Fitting a nanobody to a thioredoxin family protein

A binder for this site on a Bacteroidota thioredoxin family protein faces a mixed surface, where arginines, histidines and small polar groups lie beside exposed hydrophobic side chains. Covering it displaces water, so buried polar groups need new partners at suitable distances. All structures and binding outcomes described here are computed predictions, not experimental observations.

Target sequence: MKWIELKEAGQLEAINKASSEKAQIIFKHSTQCNISADAMDEMNKMDAEAWYLDLLAHRDISNLIAEQYQIRHQSPQVLVIKNNEVVYHESHWRIKAEVIKEASAS

Starting nanobody: QVQLQESGGGLVQPGGSLRLSCAASGSVVRSSDVGWYRQAPGKQREPVAISYVDGRTAYAEPVKGRFTISRDNAQNKVYLQMNSLKPEDTAVYYCWLQNTEEYYESWGQGTQVTVSS

Backbone model:
């Protein structure tokens, strides 16, 4: 798994634009909970590239994601974006690498 | 900060039932995802059930059809009805809450459930 830090709001525009060429994965993570650590371990099973959002450091970006895509915030949360739309999202222990891989492939 | 306190654990025979309760110290259940996790001796903590703010519920496969999560937003309580209990359900059960508006989570201290003849 290759993690790219999502730490500036301007990166969301780049993610949306790139999503027209290749599925983009955003992973929201909190270092203060075991559920996020378990989800991180699940994500690391994939051979893929994803955007890492530190929820404690970048609450403003998390809020912008929820507003822009109209998807309620959850922690941890994964979003798969294609053509400027979220085609798959999941949270907590329901995050599974196999499902994310399938959503990303189409 | 929200404190969570579990109750209702105990010793029960296989096939029996228990109802766990979790009391939150503030009026936060209505705006939170809530749930139950468990940890058996020598094992990692595992999910049991979640009740989402939007009314959806989810269950871990080993407990589907036997356990039911419910919530009382007005009284700030979360419940786990456990039926048809098996020895493998023996664990410390933890109440969990994640406030989706304030970006925090809380864990209870745990209540022991022992299923044994």
């Amino acid at each position: 798994m290759k993690w790219i830090e999502l730490k500036e709001a301007g990166q969301l525009e780049a993610i949306n634009k790139a999503s027209s060429e290749k599925a983009q994965i955003i992973f929201k993570h909190s270092t203060q909970c075991n559920i996020s650590a378990d989800a991180m371990d699940e994500m690391n099973k994939m051979d893929a590239e994803a955007w890492y959002l530190d929820l404690l450091a970048h609450r403003d970006i998390s809020n912008l994601i929820a507003e822009q895509y109209q998807i309620r915030h959850q922690s941890p949360q994964v979003l798969v974006i294609k053509n400027n739309e979220v085609v798959y999202h999941e949270s907590h222990w329901r995050i599974k690498a196999e499902v994310i891989k399938e959503a990303s492939a189409s | 900060q929200v404190q969570l306190q579990e109750s209702g654990g105990g010793l029960v025979q296989p096939g029996g039932s228990l109802r766990l309760s979790c009391a939150a110290s503030g009026s936060v259940v209505r705006s939170s995802d809530v749930g139950w996790y468990r940890q058996a001796p020598g094992k990692q903590r595992e999910p049991v059930a979640i009740s989402y703010v939007d009314g959806r519920t989810a269950y871990a496969e080993p407990v589907k059809g036997r356990f039911t999560i419910s919530r009382d937003n007005a009284q700030n309580k979360v419940y786990l009805q456990m039926n048809s209990l098996k020895p493998e359900d023996t664990a410390v059960y933890y109440c969990w809450l994640q406030n989706t508006e304030e970006y925090y989570e809380s864990w209870g201290q745990g209540t022991q459930v022992t299923v044994s003849s």

Residues are numbered sequentially along each chain, not by an antibody scheme, and CDR1 to CDR3 are the nanobody's binding loops. Substitutions are always in the binder. Each trial builds on and is compared with the reference, the best design so far.

What does Tyr59Arg do in CDR2? It is predicted to be tolerated, and the reference stays. The tyrosine only grazes target Trp93 and the arginine finds no lasting partner, so little seems to be at stake. A new backbone hydrogen bond from binder Glu102 to target Arg59 brings no evident benefit.

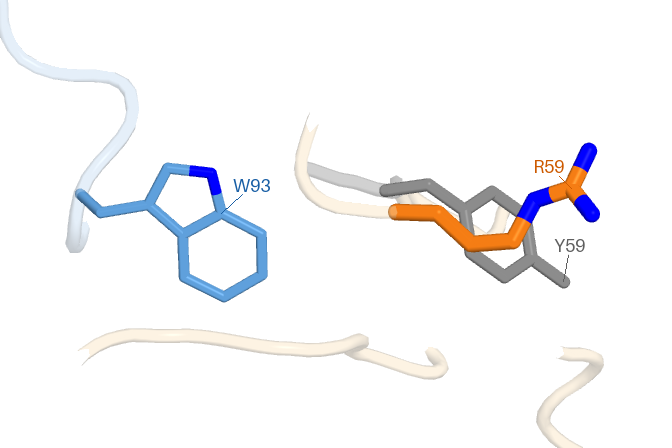
Tyr59Arg is shown near target Trp93, with the old side chain gray, the new one orange and the target residue blue. Only one of the repeated predictions is pictured each time, with dashes for its possible hydrogen bonds; some don't hold up in repeat predictions, and the text doesn't count them.

How does Glu105Leu fare in CDR3? Predicted affinity is about the same, and the substitution is not kept. The glutamate rests against target Cys33, but the leucine variant cannot be placed reliably, so contacts do not explain the result.

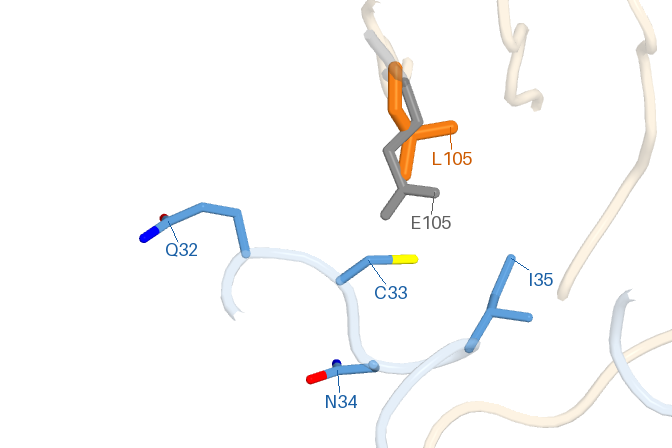
Glu105Leu is shown with target Gln32, Cys33, Asn34 and Ile35.

What follows from Asp33Ile in CDR1? It is predicted to diminish binding. The aspartate forms a salt bridge with target Arg72 and a hydrogen bond with target Gln74, both in a loop. The variant's pose is uncertain, but a hydrocarbon side chain can make neither interaction, which probably accounts for the loss.

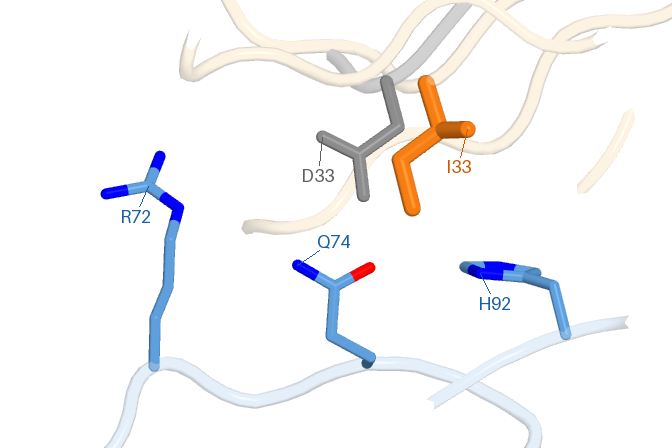
Asp33Ile is shown with target Arg72, Gln74 and His92.

What happens with Tyr52Glu/Gln98Asp, in CDR2 and CDR3? Predicted affinity is far higher, and this design becomes the reference. Tyr52 lies against target His92, whereas Glu52 hydrogen bonds to target Gln74 and Ser91, despite the nearby negative charge of target Glu90. Gln98 hydrogen bonds to target His92 and the backbone of target Ser75, while the shorter Asp98 simply sits against His92.

Elsewhere, binder Asp33 gains a hydrogen bond to target His92, binder Arg56 a salt bridge with target Glu90, and binder Thr100 a hydrogen bond to target Arg72. A better connected polar network plausibly underlies the gain, though neither substitution can be credited alone.

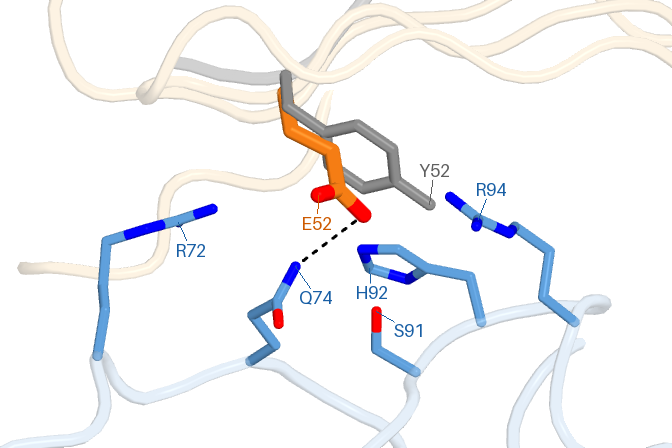
Tyr52Glu is shown with target Arg72, Gln74, Ser91, His92 and Arg94.

What if Glu52Asp shortens that CDR2 acid? The variant underperforms in silico. Aspartate keeps the hydrogen bond to target Gln74 and gains a salt bridge with target Arg94, but loses the bond to Ser91 on a target strand. Glutamate's reach seems to matter more than the added charge pair.

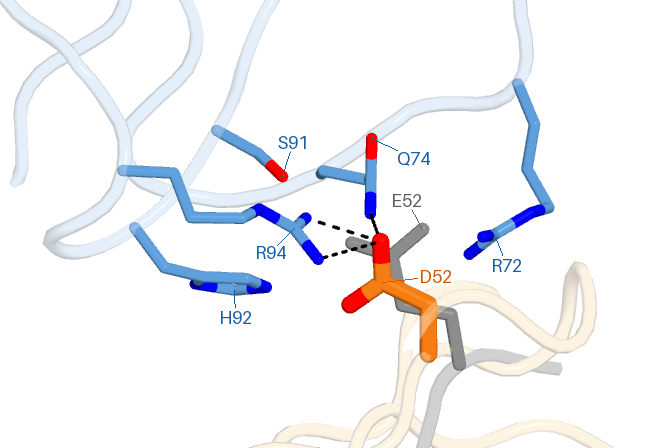
Glu52Asp is shown with target Arg72, Gln74, Ser91, His92 and Arg94.

And the same shortening in CDR3, Glu101Asp? Predicted binding is essentially unchanged, so the reference keeps Glu101. That residue hydrogen bonds through its backbone to Arg59 on a target helix, while Asp101 only brushes the arginine, suggesting that the bond contributes little.

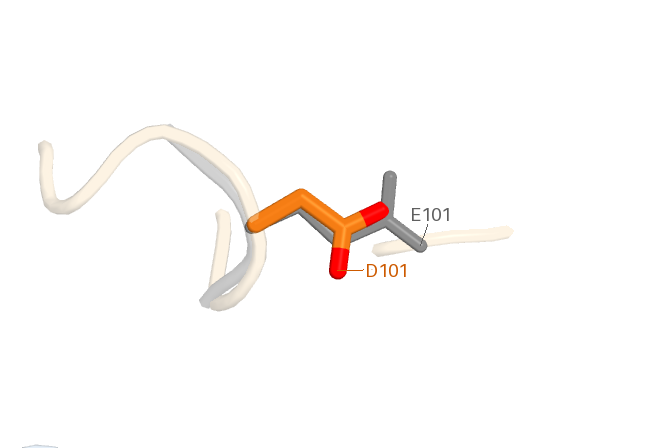
Glu101Asp is shown with no target residue close enough to be drawn.

How does Arg56Ser/Tyr103Phe, spanning CDR2 and CDR3, compare? The pair is predicted to be damaging. Ser56 gives up the arginine's salt bridge with target Glu90 and its contact with target Arg94. Phe103 still lies against target Arg59, Ser62 and His73 and adds Leu55, but without a hydroxyl it loses the hydrogen bonds to target Ser62 and Asn63.

Binder Thr100 also lets go of target Arg72 and His73, although binder Glu52 now pairs with Arg72 and binder Glu105 bonds to the backbone of target Asn34. Lost polar contacts are a likely cause, but this trial cannot apportion the cost.

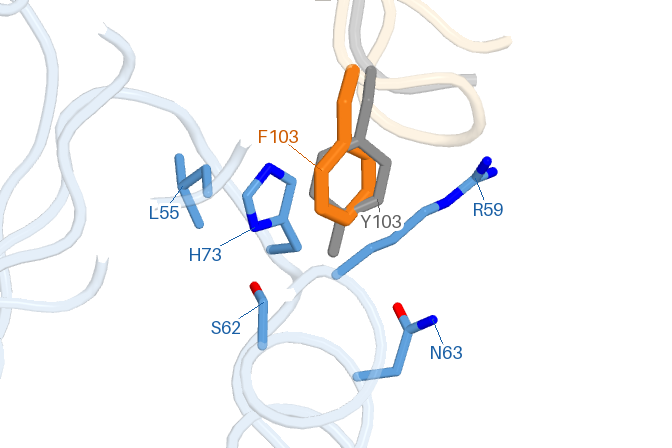
Tyr103Phe is shown with target Leu55, Arg59, Ser62, Asn63 and His73.

What is the effect of Glu102Ser in CDR3? Predicted affinity is lower. Both residues make only glancing contact with target Arg59, so the contacts offer no clear explanation. Weaker long-range attraction to that arginine is one possibility.

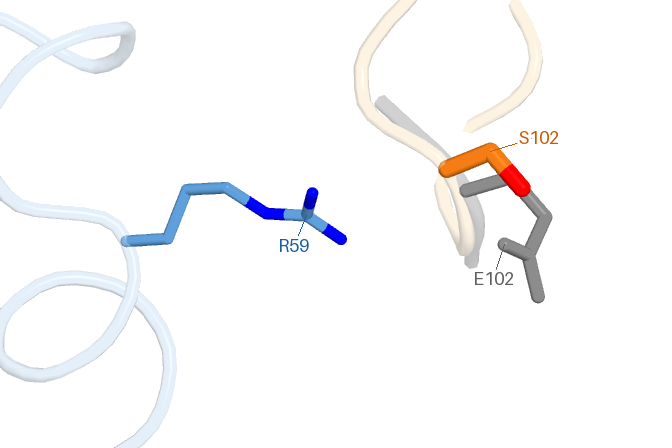
Glu102Ser is shown with target Arg59.

What comes of lengthening a CDR2 acid with Asp54Glu? It is predicted to boost binding and enters the reference. Aspartate hardly reaches target Arg72, whereas glutamate lies against it and forms a salt bridge. The extra methylene appears to bring the same charge within pairing distance.

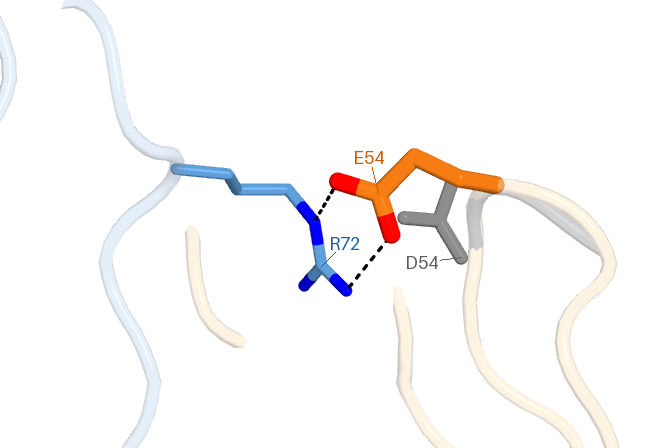
Asp54Glu is shown with target Arg72.

How does Thr100Ser perform in CDR3? It outperforms the reference in silico and is carried forward. Serine retains the hydrogen bond to target Arg72 and the contact with target His73. It leaves target Gln74, but settles against Arg72 and hydrogen bonds to the His73 backbone. Removing the methyl group may let the hydroxyl fit this loop more closely.

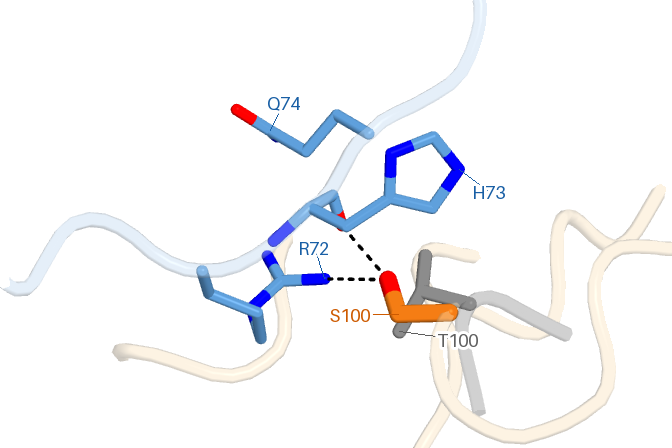
Thr100Ser is shown with target Arg72, His73 and Gln74.

What does Ala58Leu bring to CDR2? It is predicted to diminish binding sharply. Both side chains touch target Trp93 and Arg94, but with leucine, binder Asp98 stops resting on target His92 and binder Trp107 loses target Ile35. A salt bridge does appear between binder Glu102 and target Arg59. The added bulk may shift the whole binder out of its close fit.

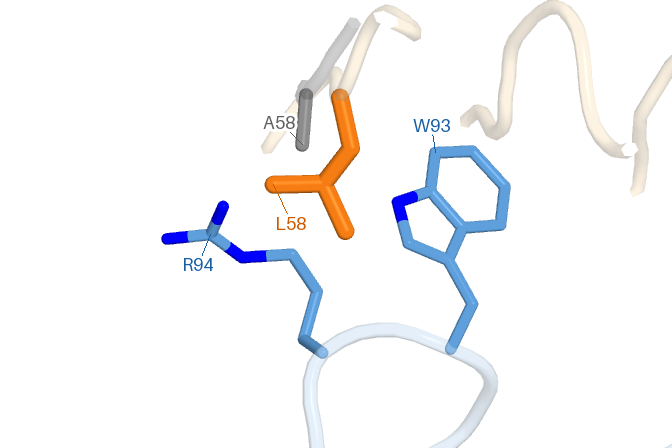
Ala58Leu is shown with target Trp93 and Arg94.

What about Glu54Gln/Ala58Trp, both in CDR2? Predicted affinity is much lower. Neutral Gln54 still touches target Arg72 but cannot form the salt bridge. Trp58 stays against target Trp93 and Arg94, while binder Asp98 loses target His92 and a hydrogen bond it makes in the reference to the target Ser75 backbone. New backbone bonds from binder Thr57 and Glu102 do not compensate. Crowding would fit the leucine result, though the lost charge may contribute too.

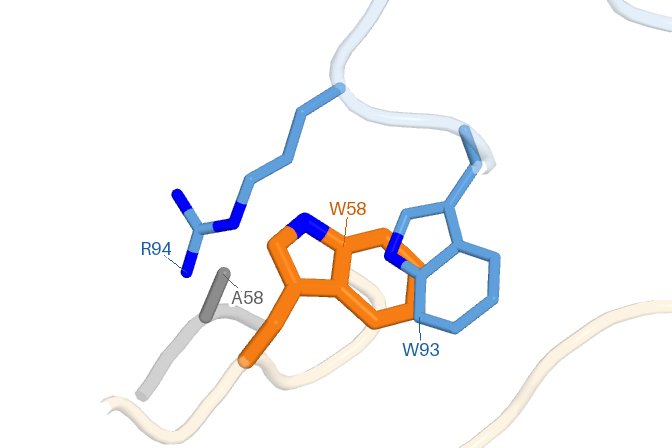
Ala58Trp is shown with target Trp93 and Arg94.

Where does Glu52Asp/Glu105Phe, in CDR2 and CDR3, lead? It is predicted to be severely damaging. Asp52 trades hydrogen bonds with target Gln74 and Ser91 for a salt bridge with target Arg94, while Phe105 touches target Ile35 as well as Cys33. Target His92 also switches its hydrogen bond from binder Asp33 to binder Asp98. Glu52Asp is unfavorable alone and probably explains part of the drop, but the phenylalanine's share is not isolated.

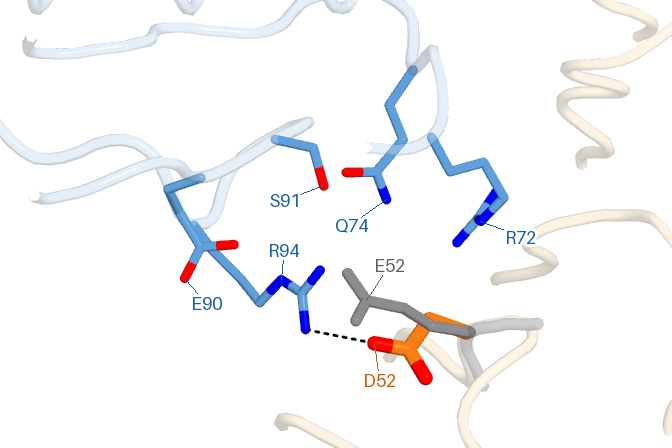
Glu52Asp is shown with target Arg72, Gln74, Glu90, Ser91 and Arg94.

What if Glu54Arg/Arg56Asp reverses two CDR2 charges? The design underperforms in silico. Arg54 puts a positive charge beside target Arg72 in place of a salt bridge, and binder Ser100 no longer nestles against that arginine. Binder Arg56, which in this reference merely sits near the like-charged target Arg94, becomes an aspartate without a stable partner. Repulsion at position 54 is a plausible cause, though it is not tested alone.

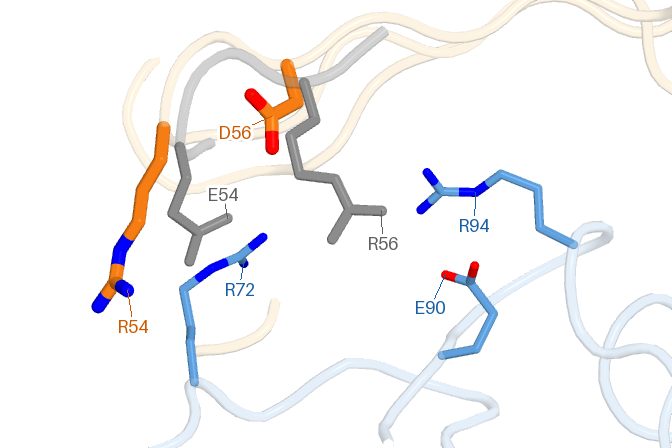
Glu54Arg/Arg56Asp is shown with target Arg72, Glu90 and Arg94.

How does Asp33Leu/Ser100Thr, in CDR1 and CDR3, turn out? Predicted affinity is far lower. No dependable pose emerges, but leucine cannot reproduce the aspartate's salt bridge with target Arg72 or its hydrogen bonds to target Gln74 and His92. Threonine replaces the serine that bonds to the target His73 backbone. Earlier trials at both positions suggest that each substitution carries a cost.

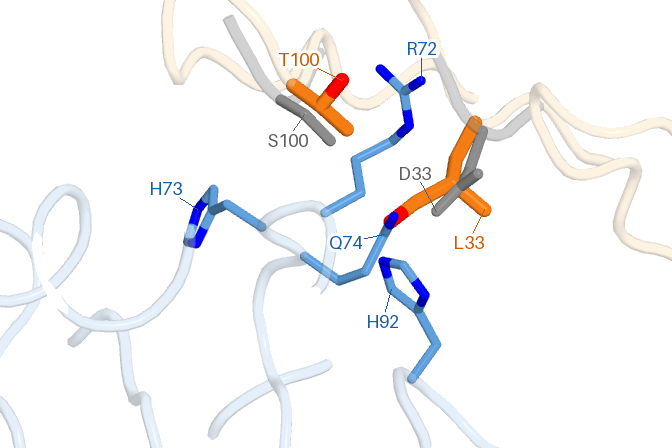
Asp33Leu/Ser100Thr is shown with target Arg72, His73, Gln74 and His92.

What does trimming CDR2 with Ile50Val do? It is predicted to be tolerated, without displacing the reference. Valine keeps the contact with target Trp93 but loses target His92, whose hydrogen bond moves from binder Asp33 to binder Asp98. The isoleucine's contact with the histidine therefore seems dispensable.

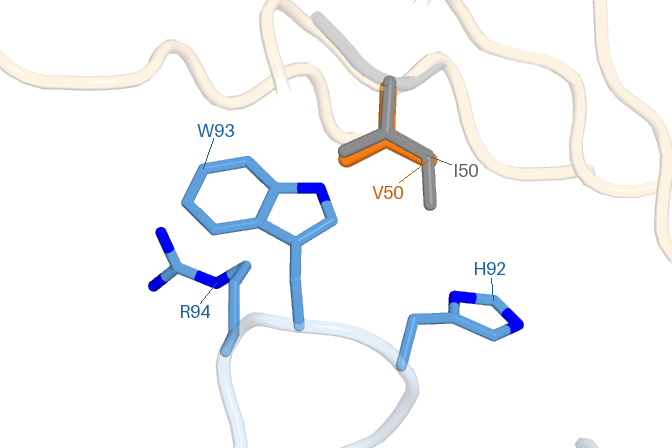
Ile50Val is shown with target His92, Trp93 and Arg94.

What results from Glu54Asp/Glu105Phe, in CDR2 and CDR3? The pair is predicted to diminish binding. Asp54 loses target Arg72, binder Ser100 sits less snugly there, and target His92 again bonds to binder Asp98 instead of Asp33. Phe105 adds target Ile35 to its contact with Cys33. The missing salt bridge probably matters, given the earlier comparison of these acids, while the phenylalanine's own effect remains unresolved.

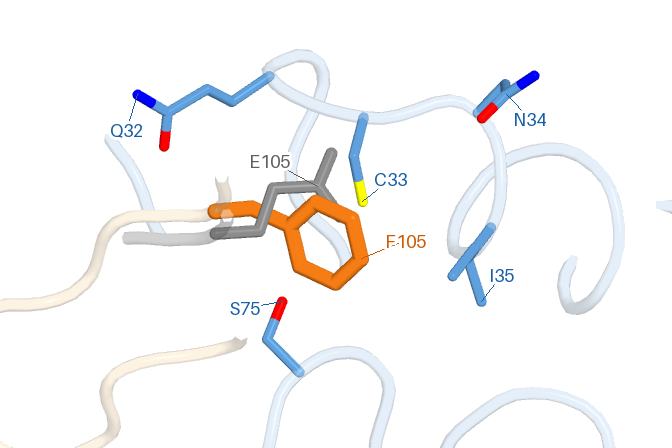
Glu105Phe is shown with target Gln32, Cys33, Asn34, Ile35 and Ser75.

The best design overall carries Tyr52Glu/Asp54Glu/Gln98Asp/Thr100Ser. Its interface is modelled with confidence, and its predicted affinity is far higher than that of the starting nanobody.

Final sequence: QVQLQESGGGLVQPGGSLRLSCAASGSVVRSSDVGWYRQAPGKQREPVAISEVEGRTAYAEPVKGRFTISRDNAQNKVYLQMNSLKPEDTAVYYCWLDNSEEYYESWGQGTQVTVSS

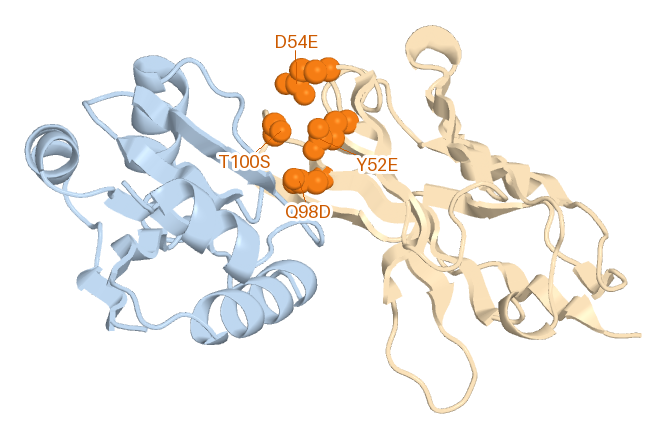
The final complex is shown with the target pale blue, the binder pale orange and the side chains that differ from the start as orange spheres.

The predictions favor a binder that meets the target's Arg72 to Ser75 loop and its Ser91 and His92 with polar side chains of suitable length. In the binder, that means aspartate at 33, the longer glutamate at 52 and 54, and a small hydroxyl-bearing serine at 100. Asp98 belongs to this network, although its separate contribution is unknown.

Around that network, binder Tyr37, Trp96 and Trp107 cover target Ile35, and binder Pro47, Ile50 and Ala58 cover target Trp93. Of these, only positions 50 and 58 are varied: the first accepts isoleucine or valine, while the second favors small alanine. Binder Tyr103 offers both a ring and a hydroxyl to the target helix, and Glu102 is preferred to serine for unclear reasons. Binder positions 59, 101 and 105 show some latitude. The predictions argue against bulk at 58, hydrophobic replacements at 33, a shorter acid at 52 or 54, and probably any neutral or positive replacement for Glu54 beside target Arg72.